What makes a designed minibinder better against a Roadblock/LAMTOR2 domain protein

The target is a Roadblock/LAMTOR2 domain-containing protein from Chloroflexota, with this sequence: MAEMTFEETLERINSEGNFRASVLASSDGLPIAAAASPYDPELTAAMVGLLRSVAQQTRTQVGMAQLDEVSLRATDRLRLICRCFQIDGEDFILAVLVPREQRYYRKITNRALRELRSAWRSMTGS
The starting binder, a minibinder of 64 residues, is: DDDEKRERIVMTLEEFLAILIEQQRRSGGDDEDDEEEELFEEIVAHLRRLFPNGIEVEIVFRNN

This is the structural model for those sequences.
């Protein structure tokens, strides 16, 4: 059996965390993998666009190496959470749309980061 | 280090976007990337439609 793909990991965390969408992207904000939103294509497009905005901000000297999380909080509904991380010196962003009641998104995404690292290393021959 | 002491910046979406636009203008030699501005404006319109009551942006930095 092959290891889980990026998309399979993203689909799993959406189910575990009740996330409305998830995207793995390079630091340039270009999507590498996405679990398509089961709810709304407009939410997916907004998440990709905000991810690009976050990537542009980090390139203009907010400091990608120092960045932990960027969140976009609607006052009453959803949060867009961008977790910034590195694999072997390369910078990545995991973005998830999180309902307000989900308080354990960091725990769920921490596990996903480990799985995404393993999948990336397998693809690159590490 | 202490999680309570992590550096935080909180702003409105408009403030965040204004910073990005100004930084792009300052850094660009040819500062009219019209396709990029059009895409950016479409993204903002989508965000406003999805979150009509406004959005706060929070940026959290890792402590050393």
């Amino acid at each position: 059996m092959a290891e889980m793909t990026f998309e399979e990991t993203l689909e799993r965390i959406n189910s575990e965390g009740n996330f409305r969408a998830s995207v793995l992207a390079s630091s340039d904000g270009l999507p590498i993998a996405a679990a398509a939103s089961p709810y709304d294509p407009e939410l997916t497009a907004a998440m990709v666009g905000l991810l690009r905005s976050v990537a542009q901000q980090t390139r203009t000297q907010v400091g990608m190496a120092q960045l932990d999380e960027v969140s976009l909080r609607a006052t009453d509904r959803l949060r867009l959470i961008c977790r910034c991380f590195q694999i072997d010196g390369e910078d990545f962003i995991l973005a998830v749309l999180v309902p307000r009641e989900q308080r354990y998104y960091r725990k769920i995404t921490n596990r996903a980061l480990r799985e995404l690292r393993s999948a990336w290393r397998s693809m690159t021959g590490s | 280090d202490d999680d309570e002491k992590r550096e935080r910046i909180v702003m409105t979406l408009e403030e965040f976007l204004a910073i990005l636009i100004e930084q792009q203008r300052r850094s660009g030699g040819d500062d009219e990337d019209d396709e990029e501005e059009e895409l950016f404006e479409e993204i903002v319109a989508h965000l406003r439609r999805l979150f009509p009551n406004g959005i706060e942006v929070e940026i959290v930095f890792r402590n050393n």
All structures and outcomes here are computed, not measured, so every statement about binding is a prediction.

Trial 1. The first baseline is the starting binder. Three edits are made together: L17->S and L20->S in the binder's first helix, and E58->Q in its second strand. Two leucines become small and polar, and one acid becomes its neutral amide. How does the trio compare with the baseline?

Prediction: the trio is tolerated, with no real change, and the baseline stays as it is. L17 has no steady target contact before or after. L20 packs on the target's S53 and Q57, while S20 makes only slight contact with Q57 and Q61. Q58 keeps the backbone H-bond to the target's S71 and adds packing on R73, but binder E56 loses its salt bridge with that same R73. Perhaps losing L20 costs little because its target partners are polar.

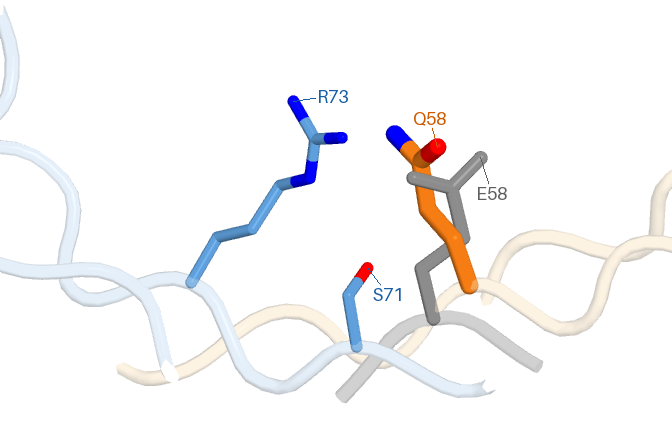
Close-up of E58->Q, with the old side chain in gray, the new one in orange and the target's S71 and R73 in blue. Only one of the repeated predictions is pictured each time, with dashes for its possible hydrogen bonds; a bond that most other predictions lack is treated as absent in the text.

Trial 2. Two loop residues of the binder change: R6->M near the start of the chain, and N53->H just before the second strand. One edit removes a positive charge; the other swaps an amide for an aromatic ring. Does the pair help, hurt or do neither?

Prediction: neither; the pair comes out level with the baseline, which keeps R6 and N53. R6 forms a salt bridge with the target's D68 but also sits near the like-charged R106. M6 merely packs on D68. N53 gives up its H-bond to the target's D76, and H53 only grazes T75 and D76. One inference is that R6's attraction to D68 is partly offset by repulsion from R106, so losing both changes little.

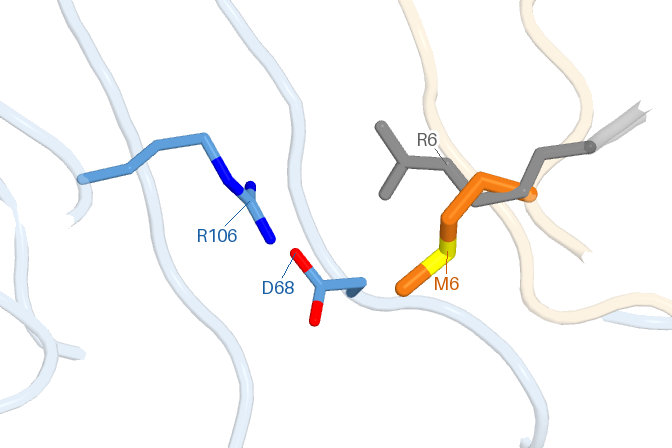
Close-up of R6->M beside the target's D68 and R106.

Trial 3. Q23->L, in the first helix, trades an amide for a greasy side chain, and V60->K, in the second strand, trades a greasy one for a positive charge. What is the combined effect?

Prediction: no clear gain or loss, so neither edit is carried forward. Q23 loses its H-bond to the target's T60, and L23 packs on Q57 instead. K60 keeps the backbone H-bonds to the target's D68 and E69 and adds a salt bridge with E69, but it also lies near the like charge of R106. The modelled pose shifts, bringing binder residues F16 and L20 onto V54 and I43 onto L50. The new attraction and the new repulsion may roughly cancel.

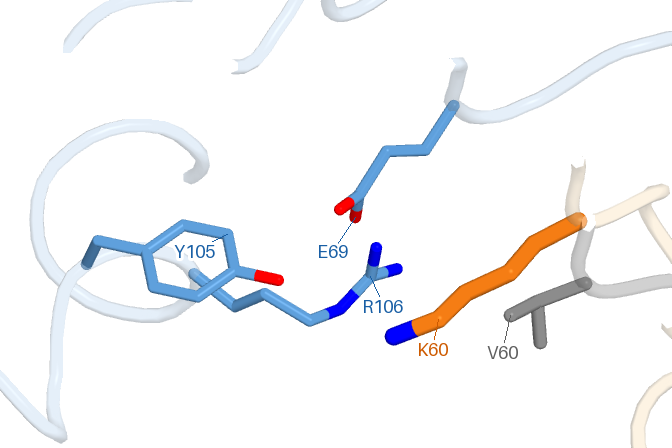
Close-up of V60->K beside the target's E69, Y105 and R106.

Trial 4. L50->I sits at the end of the second helix and changes only the shape of a greasy side chain. E58->R, in the second strand, reverses a charge. Where does this pair land?

Prediction: the pair far outperforms the baseline in silico, and I50 and R58 both enter the new baseline. L50 packs on the target's E42, L43 and A46; I50 packs on Y39, M47 and L97. R58 keeps the backbone H-bond to S71, with no side-chain contact listed. The pose shifts again: binder I9 reaches T58 and F16 reaches L51 and V54, while L20 loses Q57, N53 loses D76 and I55 loses L72. I50's more nonpolar surroundings may contribute, but nothing here separates its effect from R58's.

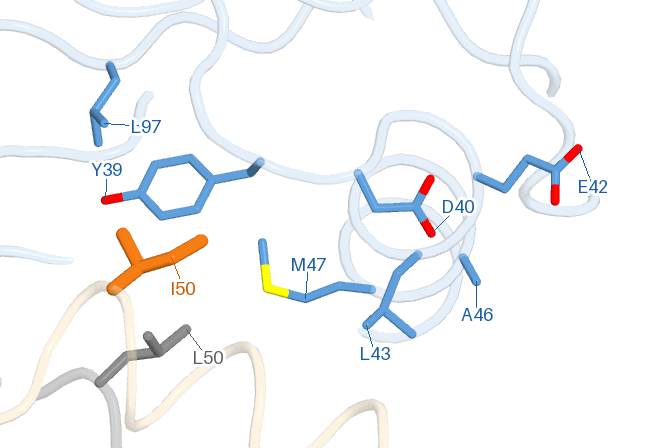
Close-up of L50->I, with the target's Y39, D40, E42, L43, A46, M47 and L97.

Trial 5. H46->F is a single edit in the second helix. Both side chains are aromatic, but only histidine can form H-bonds. Is the greasier ring an improvement on the new baseline?

Prediction: a predicted loss, so H46 stays. H46 packs on the target's Y39, L43 and M47 and H-bonds to T44. F46 keeps all three packing contacts but not the H-bond. Elsewhere, binder residues I50 and F51 lose contact with L97, and I55 loses A74. The likeliest reading is that the ring gains no new packing to pay for the lost H-bond.

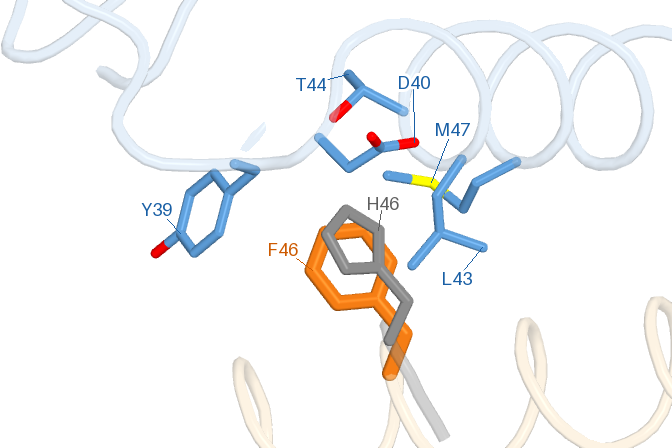
Close-up of H46->F, with the target's Y39, D40, L43, T44 and M47.

Trial 6. I19->L, in the first helix, exchanges one greasy side chain for another of the same size but different branching. Does the shape matter here?

Prediction: hardly; the edit is tolerated without benefit, and I19 remains. I19 packs on the target's V54, whereas L19 makes only light contact with V54 and T58. Meanwhile, binder E7 gains an H-bond to T60, and Q23 packs on S53 and V54. These gains may make up for the weaker contact at position 19.

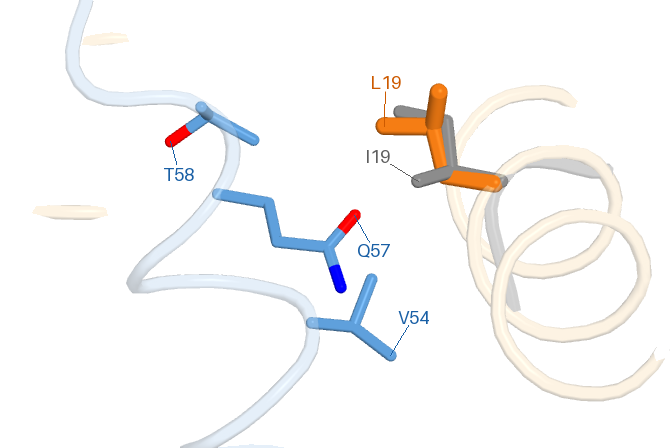
Close-up of I19->L beside the target's V54, Q57 and T58.

Trial 7. N53->D adds a negative charge in the loop before the second strand, and E56->Q removes one within that strand. The net charge is unchanged. Is the design's standing unchanged too?

Prediction: no; the pair is strongly disfavored by the calculation, and the baseline keeps N53 and E56. N53 has a backbone H-bond with the target's T75 and packs on it; D53 only brushes T75. Q56 keeps the backbone H-bond to R73 but loses both the packing and the salt bridge there. An uncharged amide cannot replace an acid's ionic attraction to R73, which probably contributes, though the two edits are not separated.

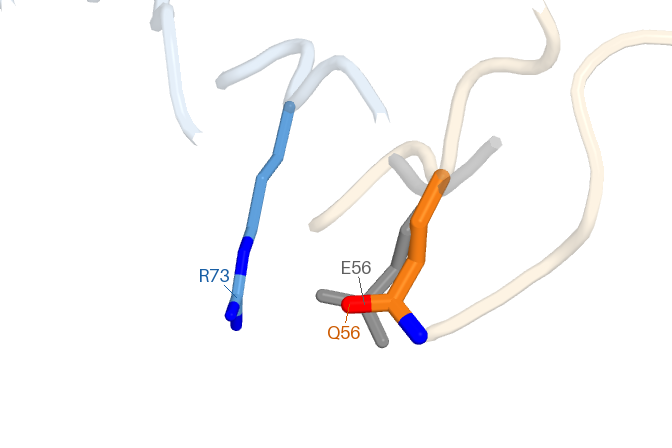
Close-up of E56->Q beside the target's R73.

Trial 8. Three edits come together: L39->R in the second helix, V60->T in the second strand, and N64->Q at the chain's end. Two greasy side chains become polar or charged, and an amide grows longer. Is the more polar version favored?

Prediction: yes, the trio is superior by the score, and R39, T60 and Q64 join the baseline. R39 lightly touches the target's E42, L43 and A46, where L39 touched only L43. T60 keeps the backbone H-bonds to D68 and E69. Q64 loses N64's packing on Q66, and binder V57 loses L72. A positive charge near E42 could help, but the contacts change little and do not show which edit matters.

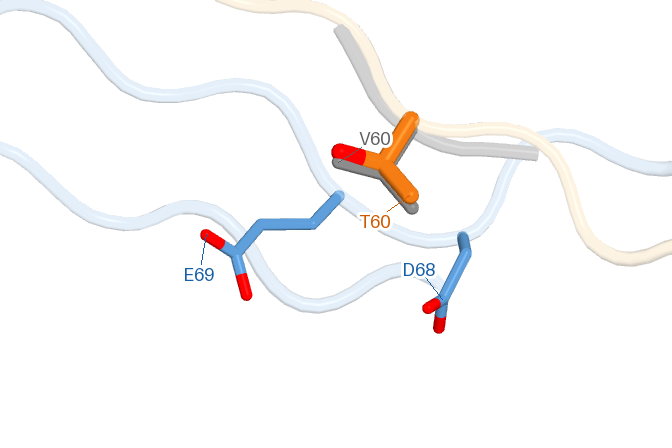
Close-up of V60->T beside the target's D68 and E69.

Trial 9. H46->F is tried again in the second helix, now alongside R39, T60 and Q64. Does the altered background change the answer?

Prediction: it does not; F46 again underperforms in silico, and H46 is kept. The ring still packs on the target's Y39, L43 and M47, and now on T44 as well, but H46's H-bond to T44 is gone. Binder I59 also loses T58. Touching T44 does not seem to replace an H-bond to it.

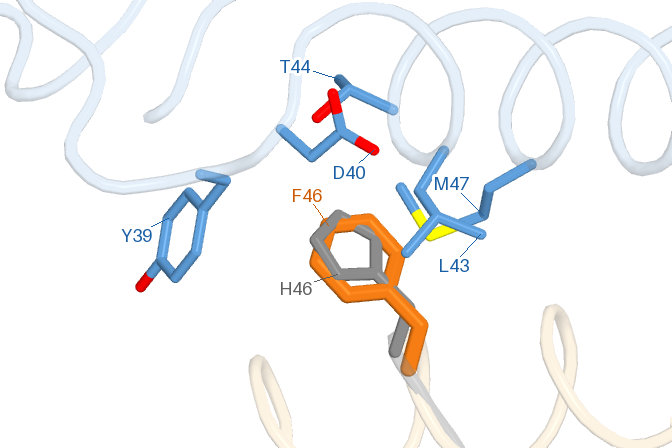
Close-up of H46->F in the newer background, with the target's Y39, D40, L43, T44 and M47.

Trial 10. L20->A, in the first helix, cuts a large greasy side chain down to a single methyl group. What does the smaller side chain do?

Prediction: it is predicted to be advantageous, and A20 enters the baseline. L20 packs on the target's L50 and V54; A20 keeps only V54. Binder F16, in the same helix, gains packing on A55. As the edit stands alone, the gain belongs to it: the smaller side chain may let the neighbouring parts of the helix settle better against the target.

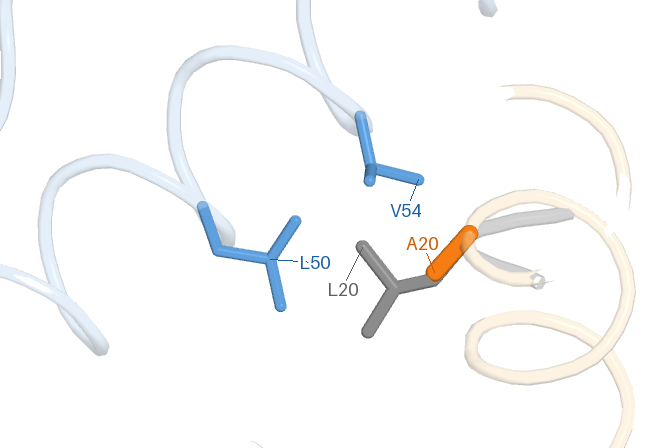
Close-up of L20->A beside the target's L50 and V54.

Trial 11. A20->I puts a bulky greasy side chain back in the first helix, while R62->K, in the second strand, keeps the positive charge but changes the group that carries it. Does the pair hold its ground?

Prediction: it is inferior by the score, so A20 and R62 stay. I20 regains L50 and keeps V54 on the target. K62 keeps the backbone H-bond to Q66 and packing on D68, but loses the salt bridge with D68, the packing on Q66 and the side-chain H-bond to the backbone of C84. Binder Q23 also loses its H-bond to S53. The lost polar contacts plausibly weigh most, though bulk at position 20 may share the blame.

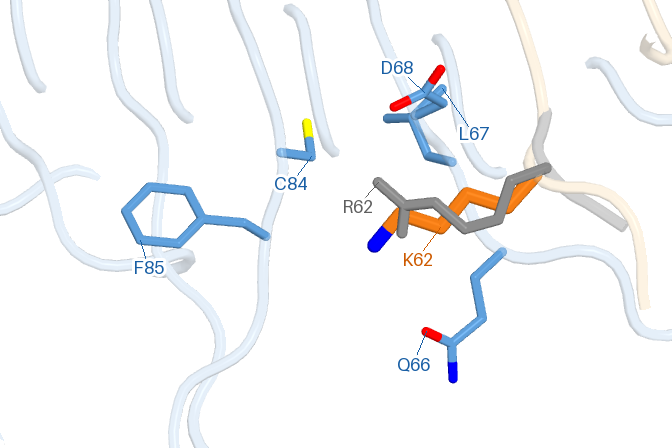
Close-up of R62->K, with the target's Q66, L67, D68, C84 and F85.

Trial 12. I43->F, in the middle of the second helix, replaces a compact greasy side chain with a larger aromatic one. Is bigger better at this position?

Prediction: far from it; this single edit is predicted to be badly damaging, and I43 stays. I43 packs on the target's A46, M47 and L50, but F43 packs only on L50. Elsewhere, binder L13 loses L72 and T60 loses D68, while F51 gains R73 and V57 gains L72. The ring is probably too large to settle where isoleucine does.

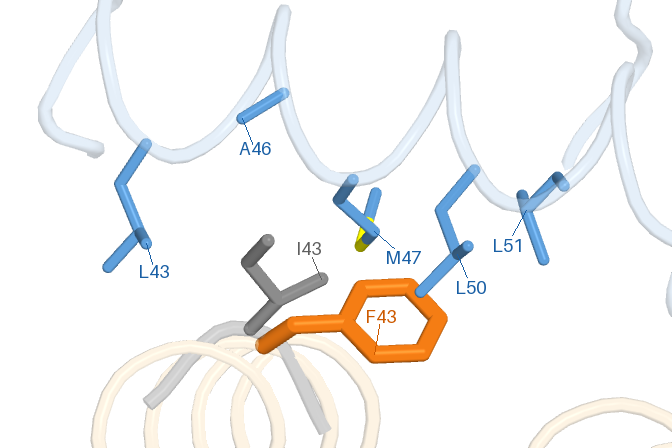
Close-up of I43->F, with the target's L43, A46, M47, L50 and L51.

Trial 13. I55->T, at the start of the second strand, keeps a branched shape but adds a hydroxyl and loses greasy surface. How much does that matter?

Prediction: very little; the edit scores level with the baseline, which retains I55. T55 packs on the target's L72, R73 and A74, but loses I55's backbone H-bond to R73 and its packing on T75. Binder N53 loses its backbone H-bond to T75, L13 loses L72 and I50 loses L97, while V57 gains L72. More contacts disappear than appear, so they do not explain the even result.

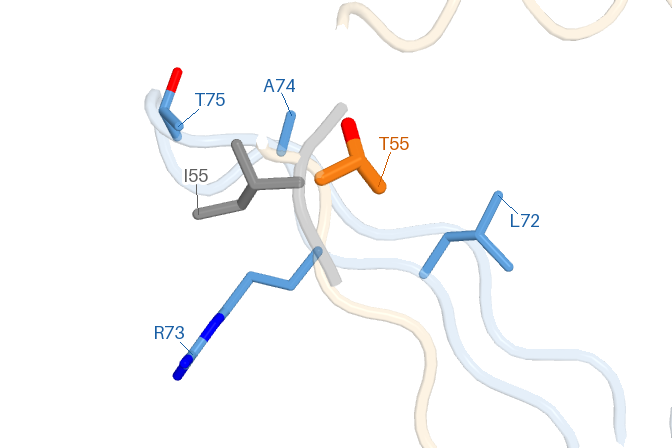
Close-up of I55->T, with the target's L72, R73, A74 and T75.

Trial 14. F16->L shrinks an aromatic side chain in the first helix, and R62->K returns in the second strand. What happens with this pairing?

Prediction: a predicted loss, leaving F16 and R62 in place. F16 packs on the target's L51, V54 and A55; L16 reaches only L51. K62 again loses the salt bridge with D68, the packing on Q66 and the H-bond to the backbone of C84. Some contacts appear elsewhere, including binder A20 on L50, but others vanish. Less greasy contact and fewer polar ones both fit the loss, and the trial cannot divide it between them.

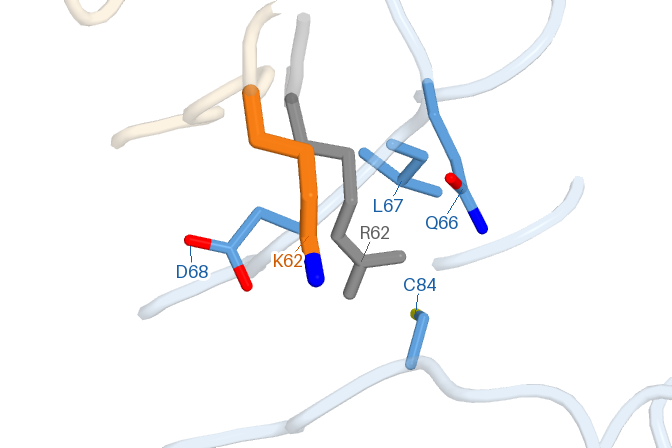
Close-up of R62->K in its second pairing, with the target's Q66, L67, D68 and C84.

Trial 15. R8->F, in the first strand, replaces a positive charge with an aromatic ring. Does the ring earn a place?

Prediction: it makes no meaningful difference, and R8 stays. Neither R8 nor F8 has a steady contact with the target, though binder F16 loses A55. A side chain that does not reach the target probably has little direct influence on it.

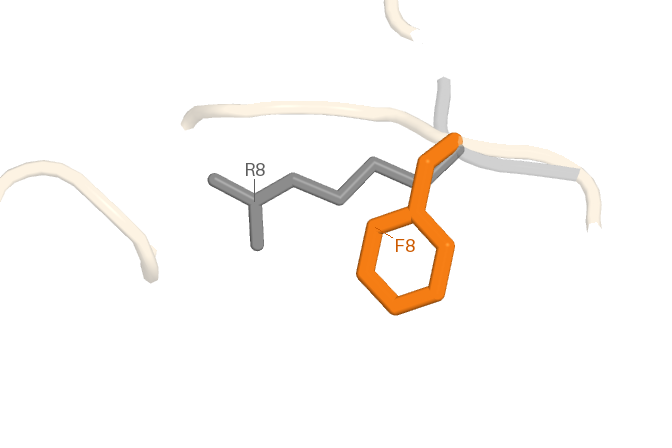
Close-up of R8->F, where no target residue is close enough to be drawn.

Trial 16. R6->Y, in the loop near the chain's start, is combined with I19->L in the first helix. Do they achieve anything together?

Prediction: they are tolerated but not favored, so the baseline is unchanged. R6 has no steady target contact in this background, and Y6 only skims D68. L19 again touches V54 and T58 lightly where I19 packs on V54. Binder F16 loses A55 and T60 loses D68. The weak contacts at both positions suggest that neither side chain has much leverage.

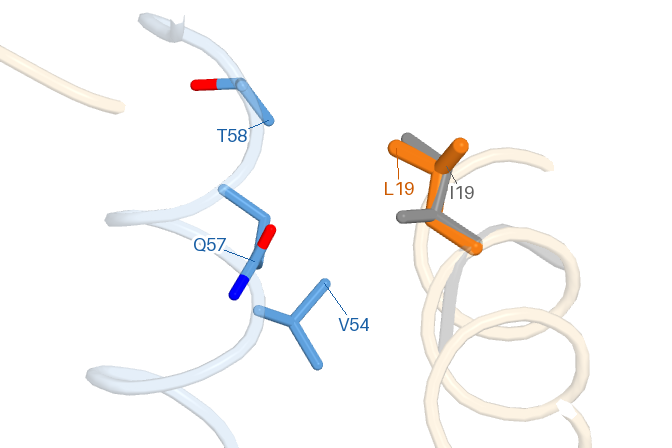
Close-up of I19->L, tried with R6->Y, beside the target's V54, Q57 and T58.

The best design overall is the baseline set in trial 10. It carries L50->I, E58->R, L39->R, V60->T, N64->Q and L20->A, and is predicted to be far superior to the start: DDDEKRERIVMTLEEFLAIAIEQQRRSGGDDEDDEEEERFEEIVAHLRRIFPNGIEVRITFRNQ

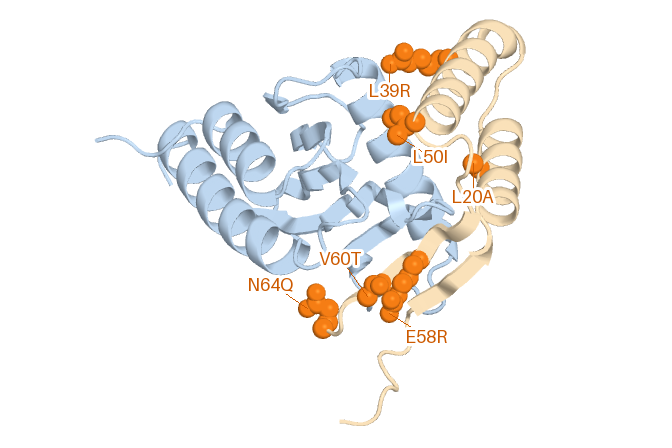
The whole final complex, with the target in pale blue, the binder in pale orange and the side chains that differ from the start as orange spheres.

What this target wants, as far as the predictions show, is a greasy helical face beside a well-paired strand. On the binder's helices, F16, I19, I43 and I50 pack against target residues such as M47, L50, L51, V54 and L97. The calculations favor a compact isoleucine at 43 and disfavor phenylalanine there. At 20, small alanine beats leucine; isoleucine there fares worse, but only alongside R62->K. Position 46 wants a side chain that can both pack and H-bond to T44, as histidine does; phenylalanine loses out twice.

The binder's second strand pairs with the target from Q66 to R73 through backbone H-bonds, and its side chains should suit the charges alongside. An acid at 56 matches R73, and arginine at 62 matches D68 while also reaching C84. Replacing either coincides with a loss, though always in company with another edit. Arginine at 58 and threonine at 60 appear in winning combinations, so their own shares remain unknown. Positions 6, 8, 19 and 55 tolerate the changes tried, and offer little predicted reward for them. The main things to avoid are oversized rings in the packed helix and the loss of charge partners or H-bonds without replacement.